# Changing a nanobody against an ASCH domain protein

The target is an ASCH domain-containing protein from Paenibacillaceae: MLFKGYILEGIANSTISLAFRRWSKARVKKGSQLHTSIGLIEIMSIVIVADTEITESDVVLAGFSTRSALFKELDSFSQEGDIYRIGVSRVGADPREELRERDILTDAEWSNLLIRLGRLDRASSSGPWTSEFLKLIDKHPGVRSTELAAAIGWETEKLKLNVRKLKNLGLTISLGTGYQISPRGKALMDKF

The starting binder is a nanobody: QVQLQESGGGLVQAGGSLRLSCAASGSTLGIVGTGWYRQAPGKEREFVAAIELGGDTKYADSVKGRFTISRDNAKNTVYLQMNSLKPEDTAVYYCAVKLFLNLSKLYWGQGTQVTVSS

Predicted starting complex, target first:
């Protein structure tokens, strides 16, 4: 689910809190979180509505000046399917950015993180890799992914995909070139 | 630093049972896997069973259906229940752990003797 720039600005300043889509089936659910240029947007609600249920207040909260403009936009997405009224709200900074700063964990939280890393290692056809990638990135901040991959005998695209999995756990930060260990990733390495 | 203490070995007749224990102490939070290995006289150390932090288990083919590995997190102890023992199970049994930052290296206990008489 993607938003135009002026819609994202309206969500960020709270003047827009609704979106409308015509879908054959729902493509998001309540509680879904969407990464955008303005940070994290959460789906607060999703309801199928008839066209007669869309109020003038709904039109304004969706970022349209007229009802006709809203329906023109709906028809540009799909000519068939249900109309979904979707509540949206900005929930602050990107959760991955916030997670990367969380470097004080309980023993149970540390154990859960290690379990997630173990799952990633078990799923790999190339064997366990998570701790070795963390060490590699910690030693070589800002080094290009091609050079990191060559250093450990990995295909570059596989290395990039796996580093993204570490980033999703808040353990690494992507730079303009290469990567660095996050505060959370450093805490993990120092703990063990 | 992690410390491992094996116990539960001994002499048993073929068809009998033993339960080995591996109690971990010290810096145990970083243990991501615990396993049992064995070494018979004149042979190389071989894998027997392992349990990962998430609970998944693996067994050598020679012990499947007879041996069960389990963990008690409250006691930081991993067990190897050995049933239907055979003379070829006679060996020194070693507990070993993997630590998160050193997954390519095993950290060993002292071992416990298991002898299965015919």
């Amino acid at each position: 689910m993607l938003f135009k720039g002026y819609i994202l600005e309206g969500i960020a300043n709270s003047t827009i809190s609704l979106a409308f889509r015509r879908w054959s089936k729902a493509r998001v659910k309540k509680g879904s979180q969407l990464h955008t240029s303005i940070g994290l947007i959460e789906i607060m609600s999703i309801v199928i509505v008839a066209d007669t249920e869309i109020t003038e207040s709904d039109v304004v909260l969706a970022g349209f000046s007229t009802r006709s403009a809203l329906f023109k936009e709906l028809d540009s997405f799909s000519q068939e399917g249900d109309i979904y009224r979707i509540g949206v709200s900005r929930v602050g900074a990107d959760p991955r950015e916030e997670l990367r700063e969380r470097d004080i964990l309980t023993d149970a939280e540390w154990s859960n993180l290690l379990i997630r890393l173990g799952r990633l290692d078990r799923a790999s056809s190339s064997g366990p890799w998570t701790s070795e990638f963390l060490k590699l990135i910690d030693k070589h901040p800002g080094v290009r992914s091609t050079e990191l991959a060559a250093a450990i005998g990995w295909e570059t695209e596989k290395l990039k995909l796996n580093v993204r999995k570490l980033k999703n756990l808040g353990l690494t930060i992507s730079l303009g070139t290469g990567y660095q260990i996050s505060p959370r990733g450093k805490a993990l390495m120092d703990k063990f | 630093q992690v410390q491992l203490q094996e116990s539960g070995g001994g002499l048993v007749q073929a068809g009998g049972s033993l339960r080995l224990s591996c109690a971990a102490s010290g810096s145990t939070l970083g243990i991501v896997g615990t396993g049992w290995y064995r070494q018979a006289p004149g042979k190389e150390r071989e894998f027997v069973a392992a349990i990962e932090l998430g609970g998944d288990t693996k067994y050598a083919d020679s012990v499947k259906g007879r041996f069960t590995i389990s963990r008690d997190n409250a006691k930081n102890t991993v067990y190897l229940q050995m049933n239907s023992l055979k003379p070829e199970d006679t060996a020194v049994y070693y507990c070993a752990v993997k630590l998160f930052l050193n997954l390519s290296k095993l950290y060993w206990g002292q071992g416990t003797q298991v002898t299965v008489s015919s």

The site is mostly helical, with nonpolar target residues such as L114, L117 and L188 near charged R122 and K135. All structures and outcomes here are computed, with none measured in the laboratory.

Numbering is sequential along each chain, rather than by an antibody scheme. Each variant is compared with the baseline, the best design so far.

## D56->F and F100->W

Binder D56 in CDR2 forms a salt bridge with target R122. Binder F100 in CDR3 lies against target L114, L117, S131, L188 and F192, its backbone hydrogen-bonded to S131. What do these replacements do?

Prediction: Computed binding goes up, and this becomes the baseline. F56 rests against R122. W100 keeps the backbone bond, trades F192 for L134 and M189, and hydrogen-bonds to target T130, while binder L29 loses target W110. Fuller packing may help, but neither change can be credited alone.

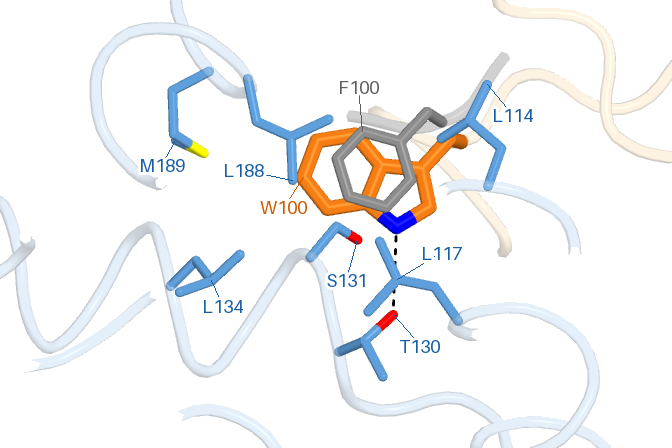
F100->W among target L114, L117, T130 and L188, with the old side chain gray, the new orange and target residues blue. Throughout, dashed lines are the polar contacts of just the one model drawn; the text goes by what most predictions agree on, which may be fewer bonds.

## G30->M

Binder G30 in CDR1 only grazes target L114 and F192. How does methionine fare?

Prediction: The variant is predicted to bind far more weakly, so G30 stays. No reliable pose emerges, perhaps because methionine crowds the loop or restricts its backbone.

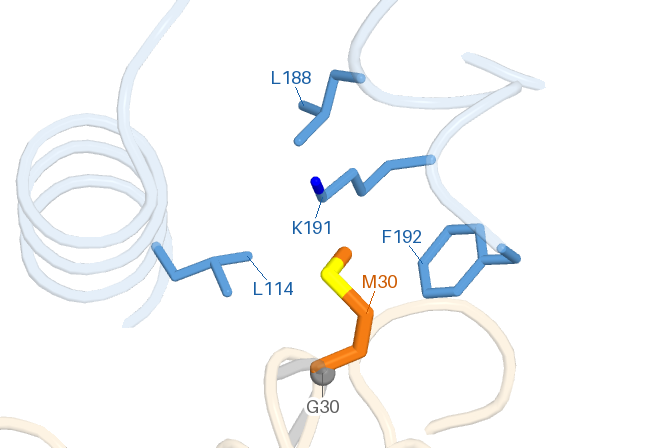
G30->M with target L114, L188, K191 and F192.

## G30->L and L53->Y

Binder G30 skims target L114 and F192, while binder L53 in CDR2 touches target S111 and I115. What follows from enlarging both?

Prediction: The modelled interaction gets much weaker, and the baseline stands. The pose is uncertain, and either change could be responsible.

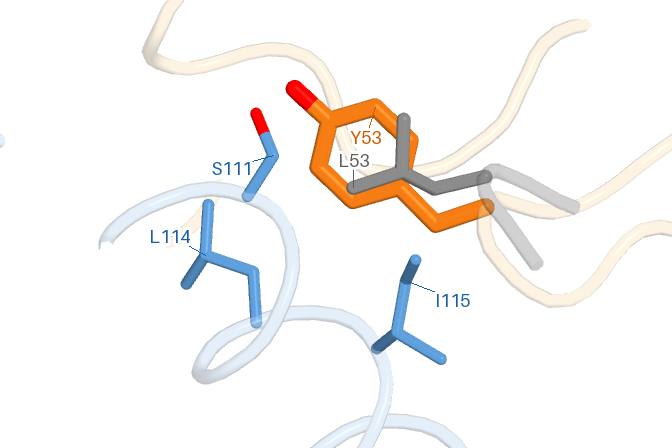
L53->Y with target S111, L114 and I115, the variant laid onto the earlier design's pose.

## L53->G and F56->T

Binder L53 meets target S111 and I115, and binder F56 meets target R122. What about smaller residues?

Prediction: Computed binding drops sharply, and neither change is kept. No convincing complex forms, plausibly because CDR2 loses packing surface.

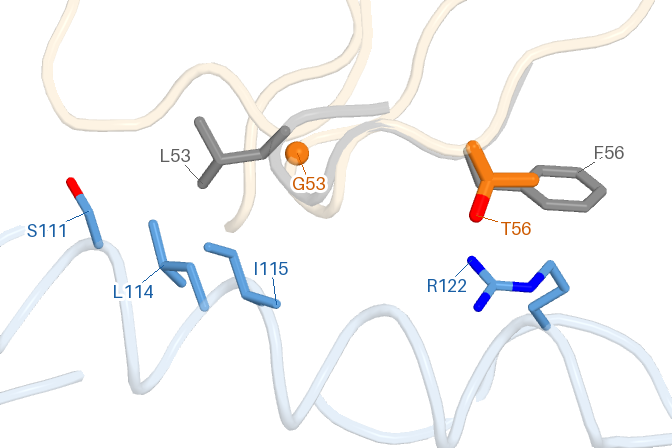
L53->G and F56->T with target S111, I115 and R122, the variant overlaid on the earlier design's pose.

## G30->L and E52->N

Binder G30 brushes target L114 and F192, and binder E52 in CDR2 forms a salt bridge with target R122. How does this pair do?

Prediction: It is predicted to diminish binding greatly and is dropped. The binder's placement is unclear, and the lost charge, the added bulk or both may be responsible.

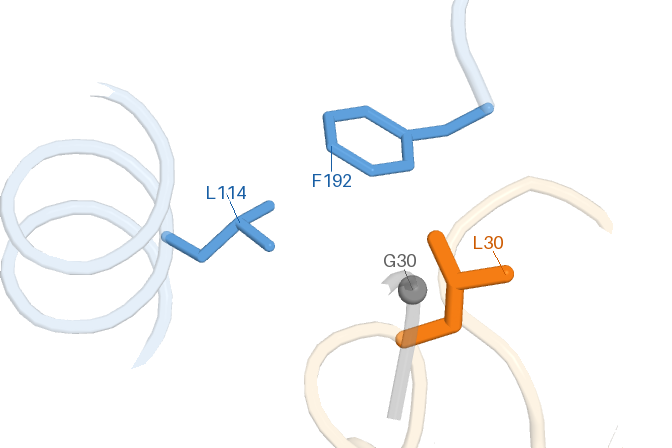
G30->L with target L114 and F192.

## L103->K

Binder L103 in CDR3 lies against P128 in a target loop. What does a positive charge do here?

Prediction: Computed binding is about the same, so L103 stays. K103 still touches P128, probably through its hydrocarbon stem, and binder L29 regains target W110.

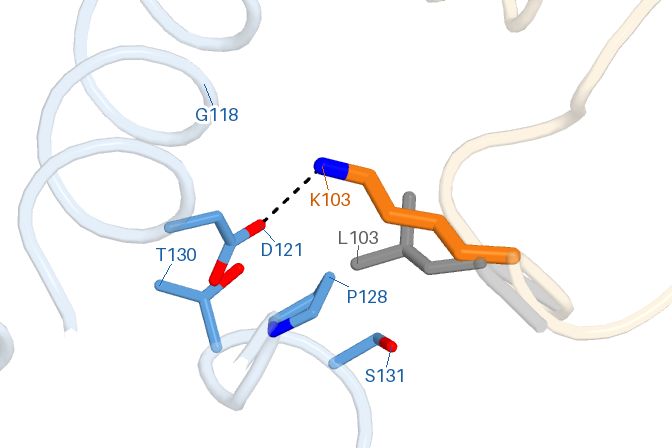
L103->K with target D121, P128 and T130.

## F56->D and W100->G

Binder F56 touches target R122, while binder W100 sits among target L114, L117, L134 and L188. What happens without both aromatic residues?

Prediction: The variant is predicted to bind much more weakly and is discarded. It has no dependable pose. Aspartate is the starting residue at 56, which makes glycine the likelier cause.

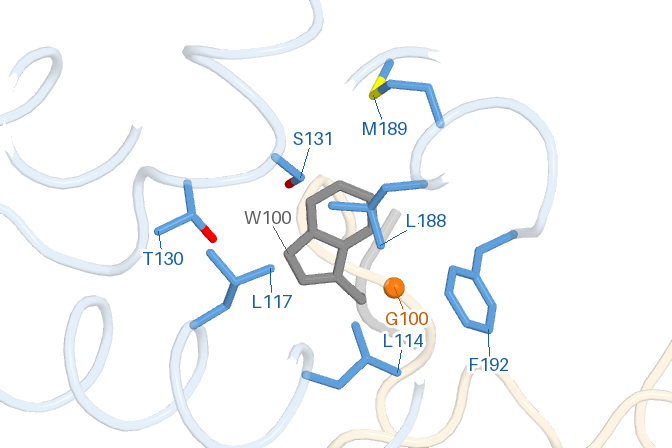
W100->G with target L114, L117 and L188, the variant superimposed on the earlier design's pose.

## G30->K and L53->F

Binder G30 lightly touches target L114 and F192, and binder L53 contacts target S111 and I115. How do lysine and phenylalanine compare?

Prediction: Computed binding falls steeply, and the baseline holds. With no trustworthy pose, crowding at either position is only a guess.

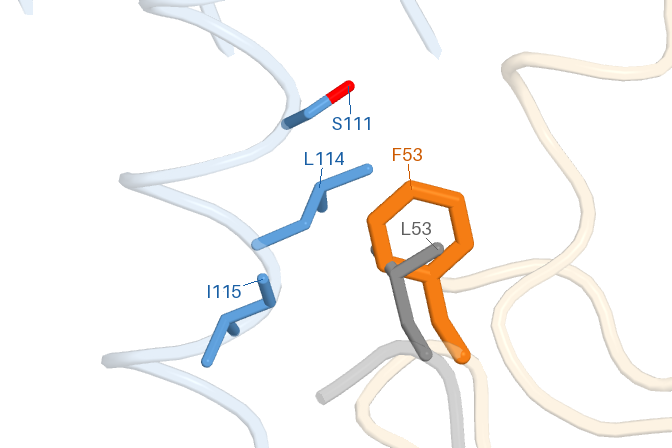
L53->F with target S111, L114 and I115.

## E52->K

Binder E52 pairs with target R122. What does reversing its charge do?

Prediction: The modelled interaction gets far weaker, so E52 stays. The binder cannot be placed with confidence. Lysine cannot make the salt bridge and probably repels the arginine.

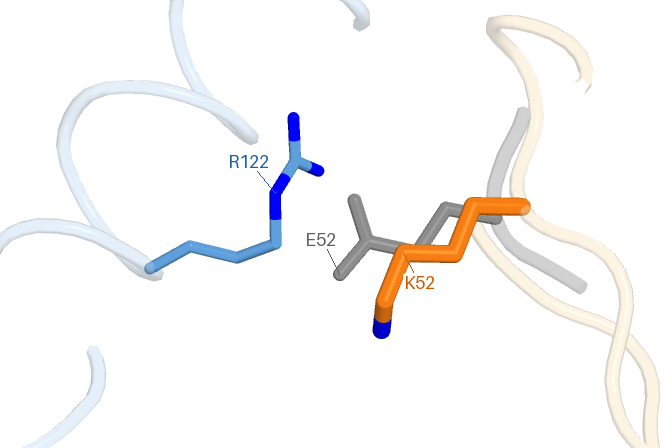
E52->K with target R122.

## W100->G

Binder W100 contacts target L114, L117, S131, L134, L188 and M189 and hydrogen-bonds to T130. What does glycine alone do?

Prediction: It is predicted to diminish binding severely, and W100 is retained. No clear pose remains, suggesting that this side chain anchors the interface.

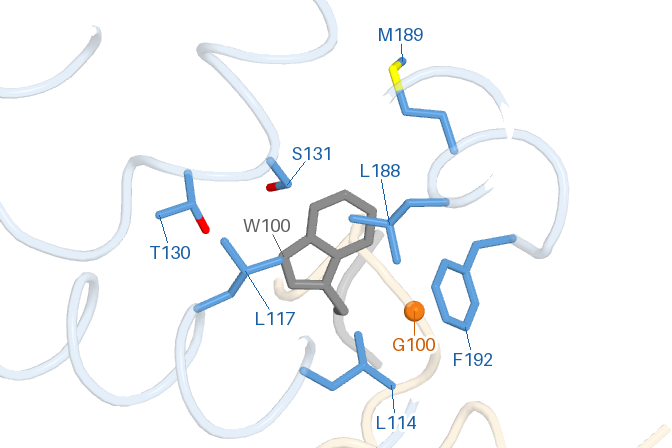
W100->G with target L114, L117, T130 and L188.

## L29->F and L53->F

Binder L29 in CDR1 touches target D107 and F192, and binder L53 touches target S111 and I115. What if both become aromatic?

Prediction: Computed binding goes down heavily, so both leucines stay. The complex is poorly defined. A rigid ring may fit badly at either position.

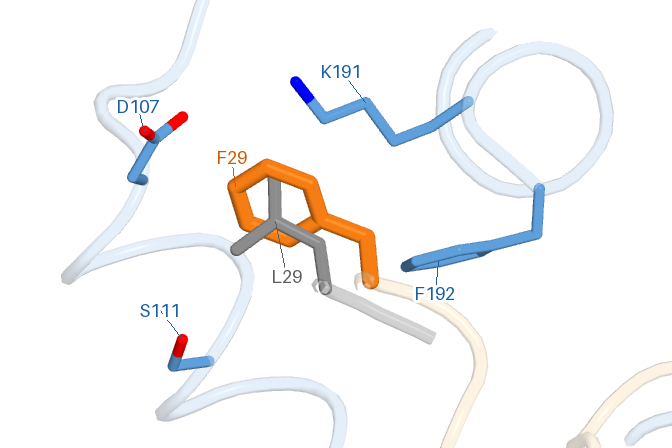
L29->F with target D107, S111, K191 and F192.

## G30->N

Binder G30 makes only glancing contact with target L114 and F192. How does asparagine fare?

Prediction: The modelled interaction is essentially unchanged, and G30 stays. N30 settles against F192, so there is room for some side chain. Asparagine may be tolerated because it can adopt backbone angles otherwise typical of glycine.

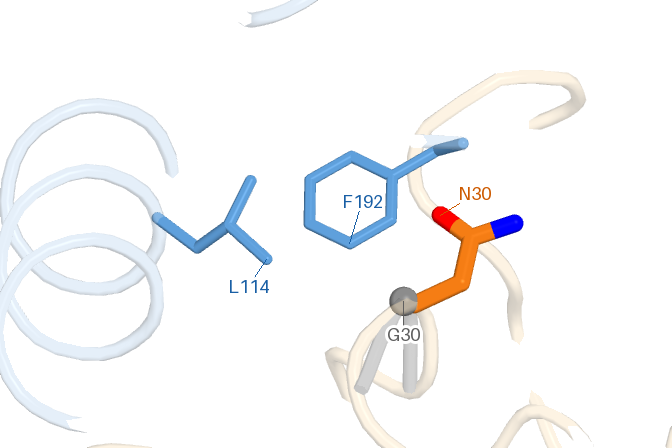
G30->N with target L114 and F192.

## F56->V

Binder F56 rests on target R122. What does a smaller nonpolar residue do?

Prediction: The variant is predicted to bind more weakly, so F56 is kept. V56 hardly reaches R122, although binder L29 regains target W110. A flat ring probably suits arginine's broad, charged end better.

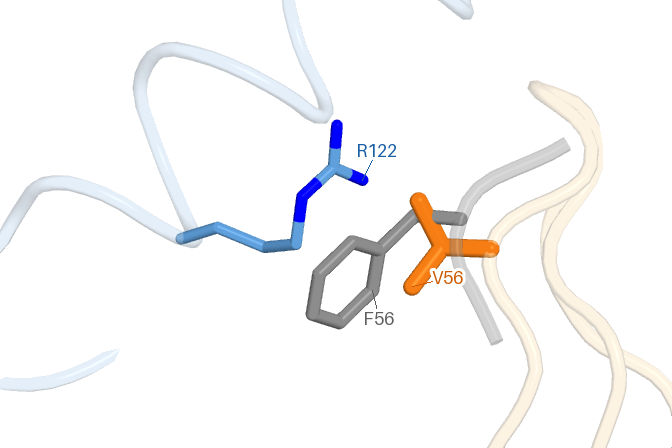
F56->V with target R122.

## G30->V

Binder G30 sits just within reach of target L114 and F192. What about valine?

Prediction: Computed binding plunges, and the change is rejected. No credible pose results. Valine is close to asparagine in size, so its branching and backbone preferences probably matter more than bulk.

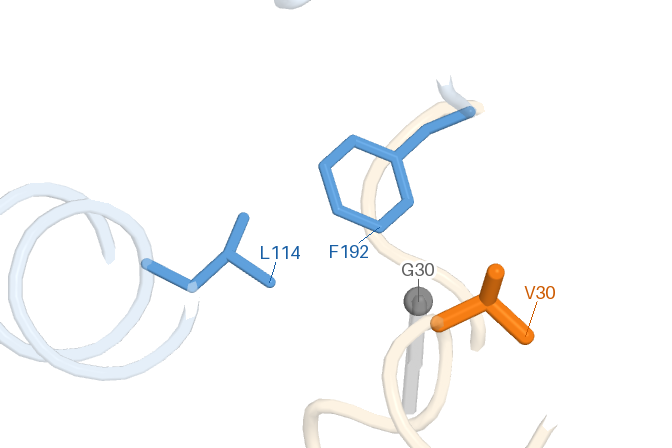
G30->V with target L114 and F192.

## L103->P

Binder L103 contacts target P128. How does proline compare?

Prediction: The modelled interaction gets stronger, and this becomes the baseline. P103 also touches P128, so the contacts do not explain the gain. Proline may hold CDR3 in a suitable shape.

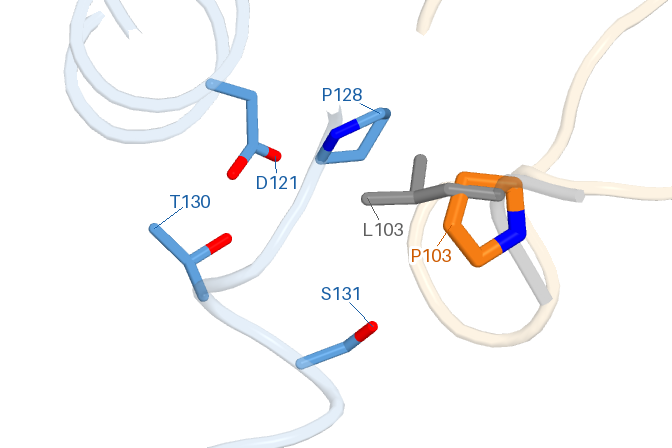
L103->P with target D121, P128, T130 and S131.

## L101->S

Binder L101 in CDR3 lies against target K135 and M189, its backbone hydrogen-bonded to K135. What does a small polar residue do?

Prediction: It is predicted to boost binding and is kept. S101 touches target F192, and its backbone bonds to both S131 and K135. Binder L29 loses a contact with target K191, and binder W100 loses target M189. The smaller residue may let the backbone sit closer to the helix.

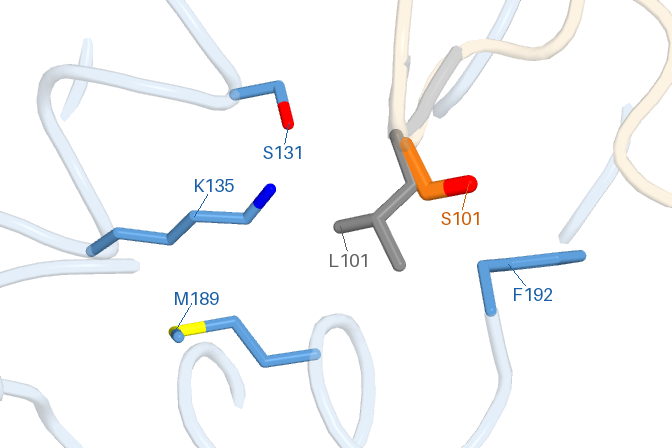
L101->S with target S131, K135, M189 and F192.

## What this target wants

The best design carries D56->F, F100->W, L101->S and L103->P, and is predicted to bind far more tightly than the starting nanobody: QVQLQESGGGLVQAGGSLRLSCAASGSTLGIVGTGWYRQAPGKEREFVAAIELGGFTKYADSVKGRFTISRDNAKNTVYLQMNSLKPEDTAVYYCAVKLWSNPSKLYWGQGTQVTVSS

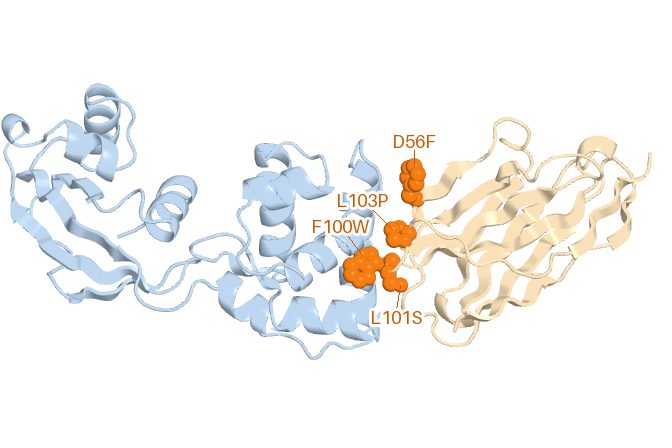
The final complex, with the target pale blue, the binder pale orange and changed side chains as orange spheres.

The predictions favor a large aromatic residue at binder position 100, where tryptophan nestles among the target's leucines and hydrogen-bonds to T130. Nearby, they favor serine at 101, its backbone bonded to target S131 and K135, and proline at 103 against target P128. Target R122 is best met by a negative charge at binder 52 and a ring at 56.

Binder L29, V32 and L53 supply packing around target W110, L114 and I115, though none is changed alone. Position 30 suits glycine or asparagine. The predictions argue against methionine or valine at 30, lysine at 52, valine at 56 and glycine at 100.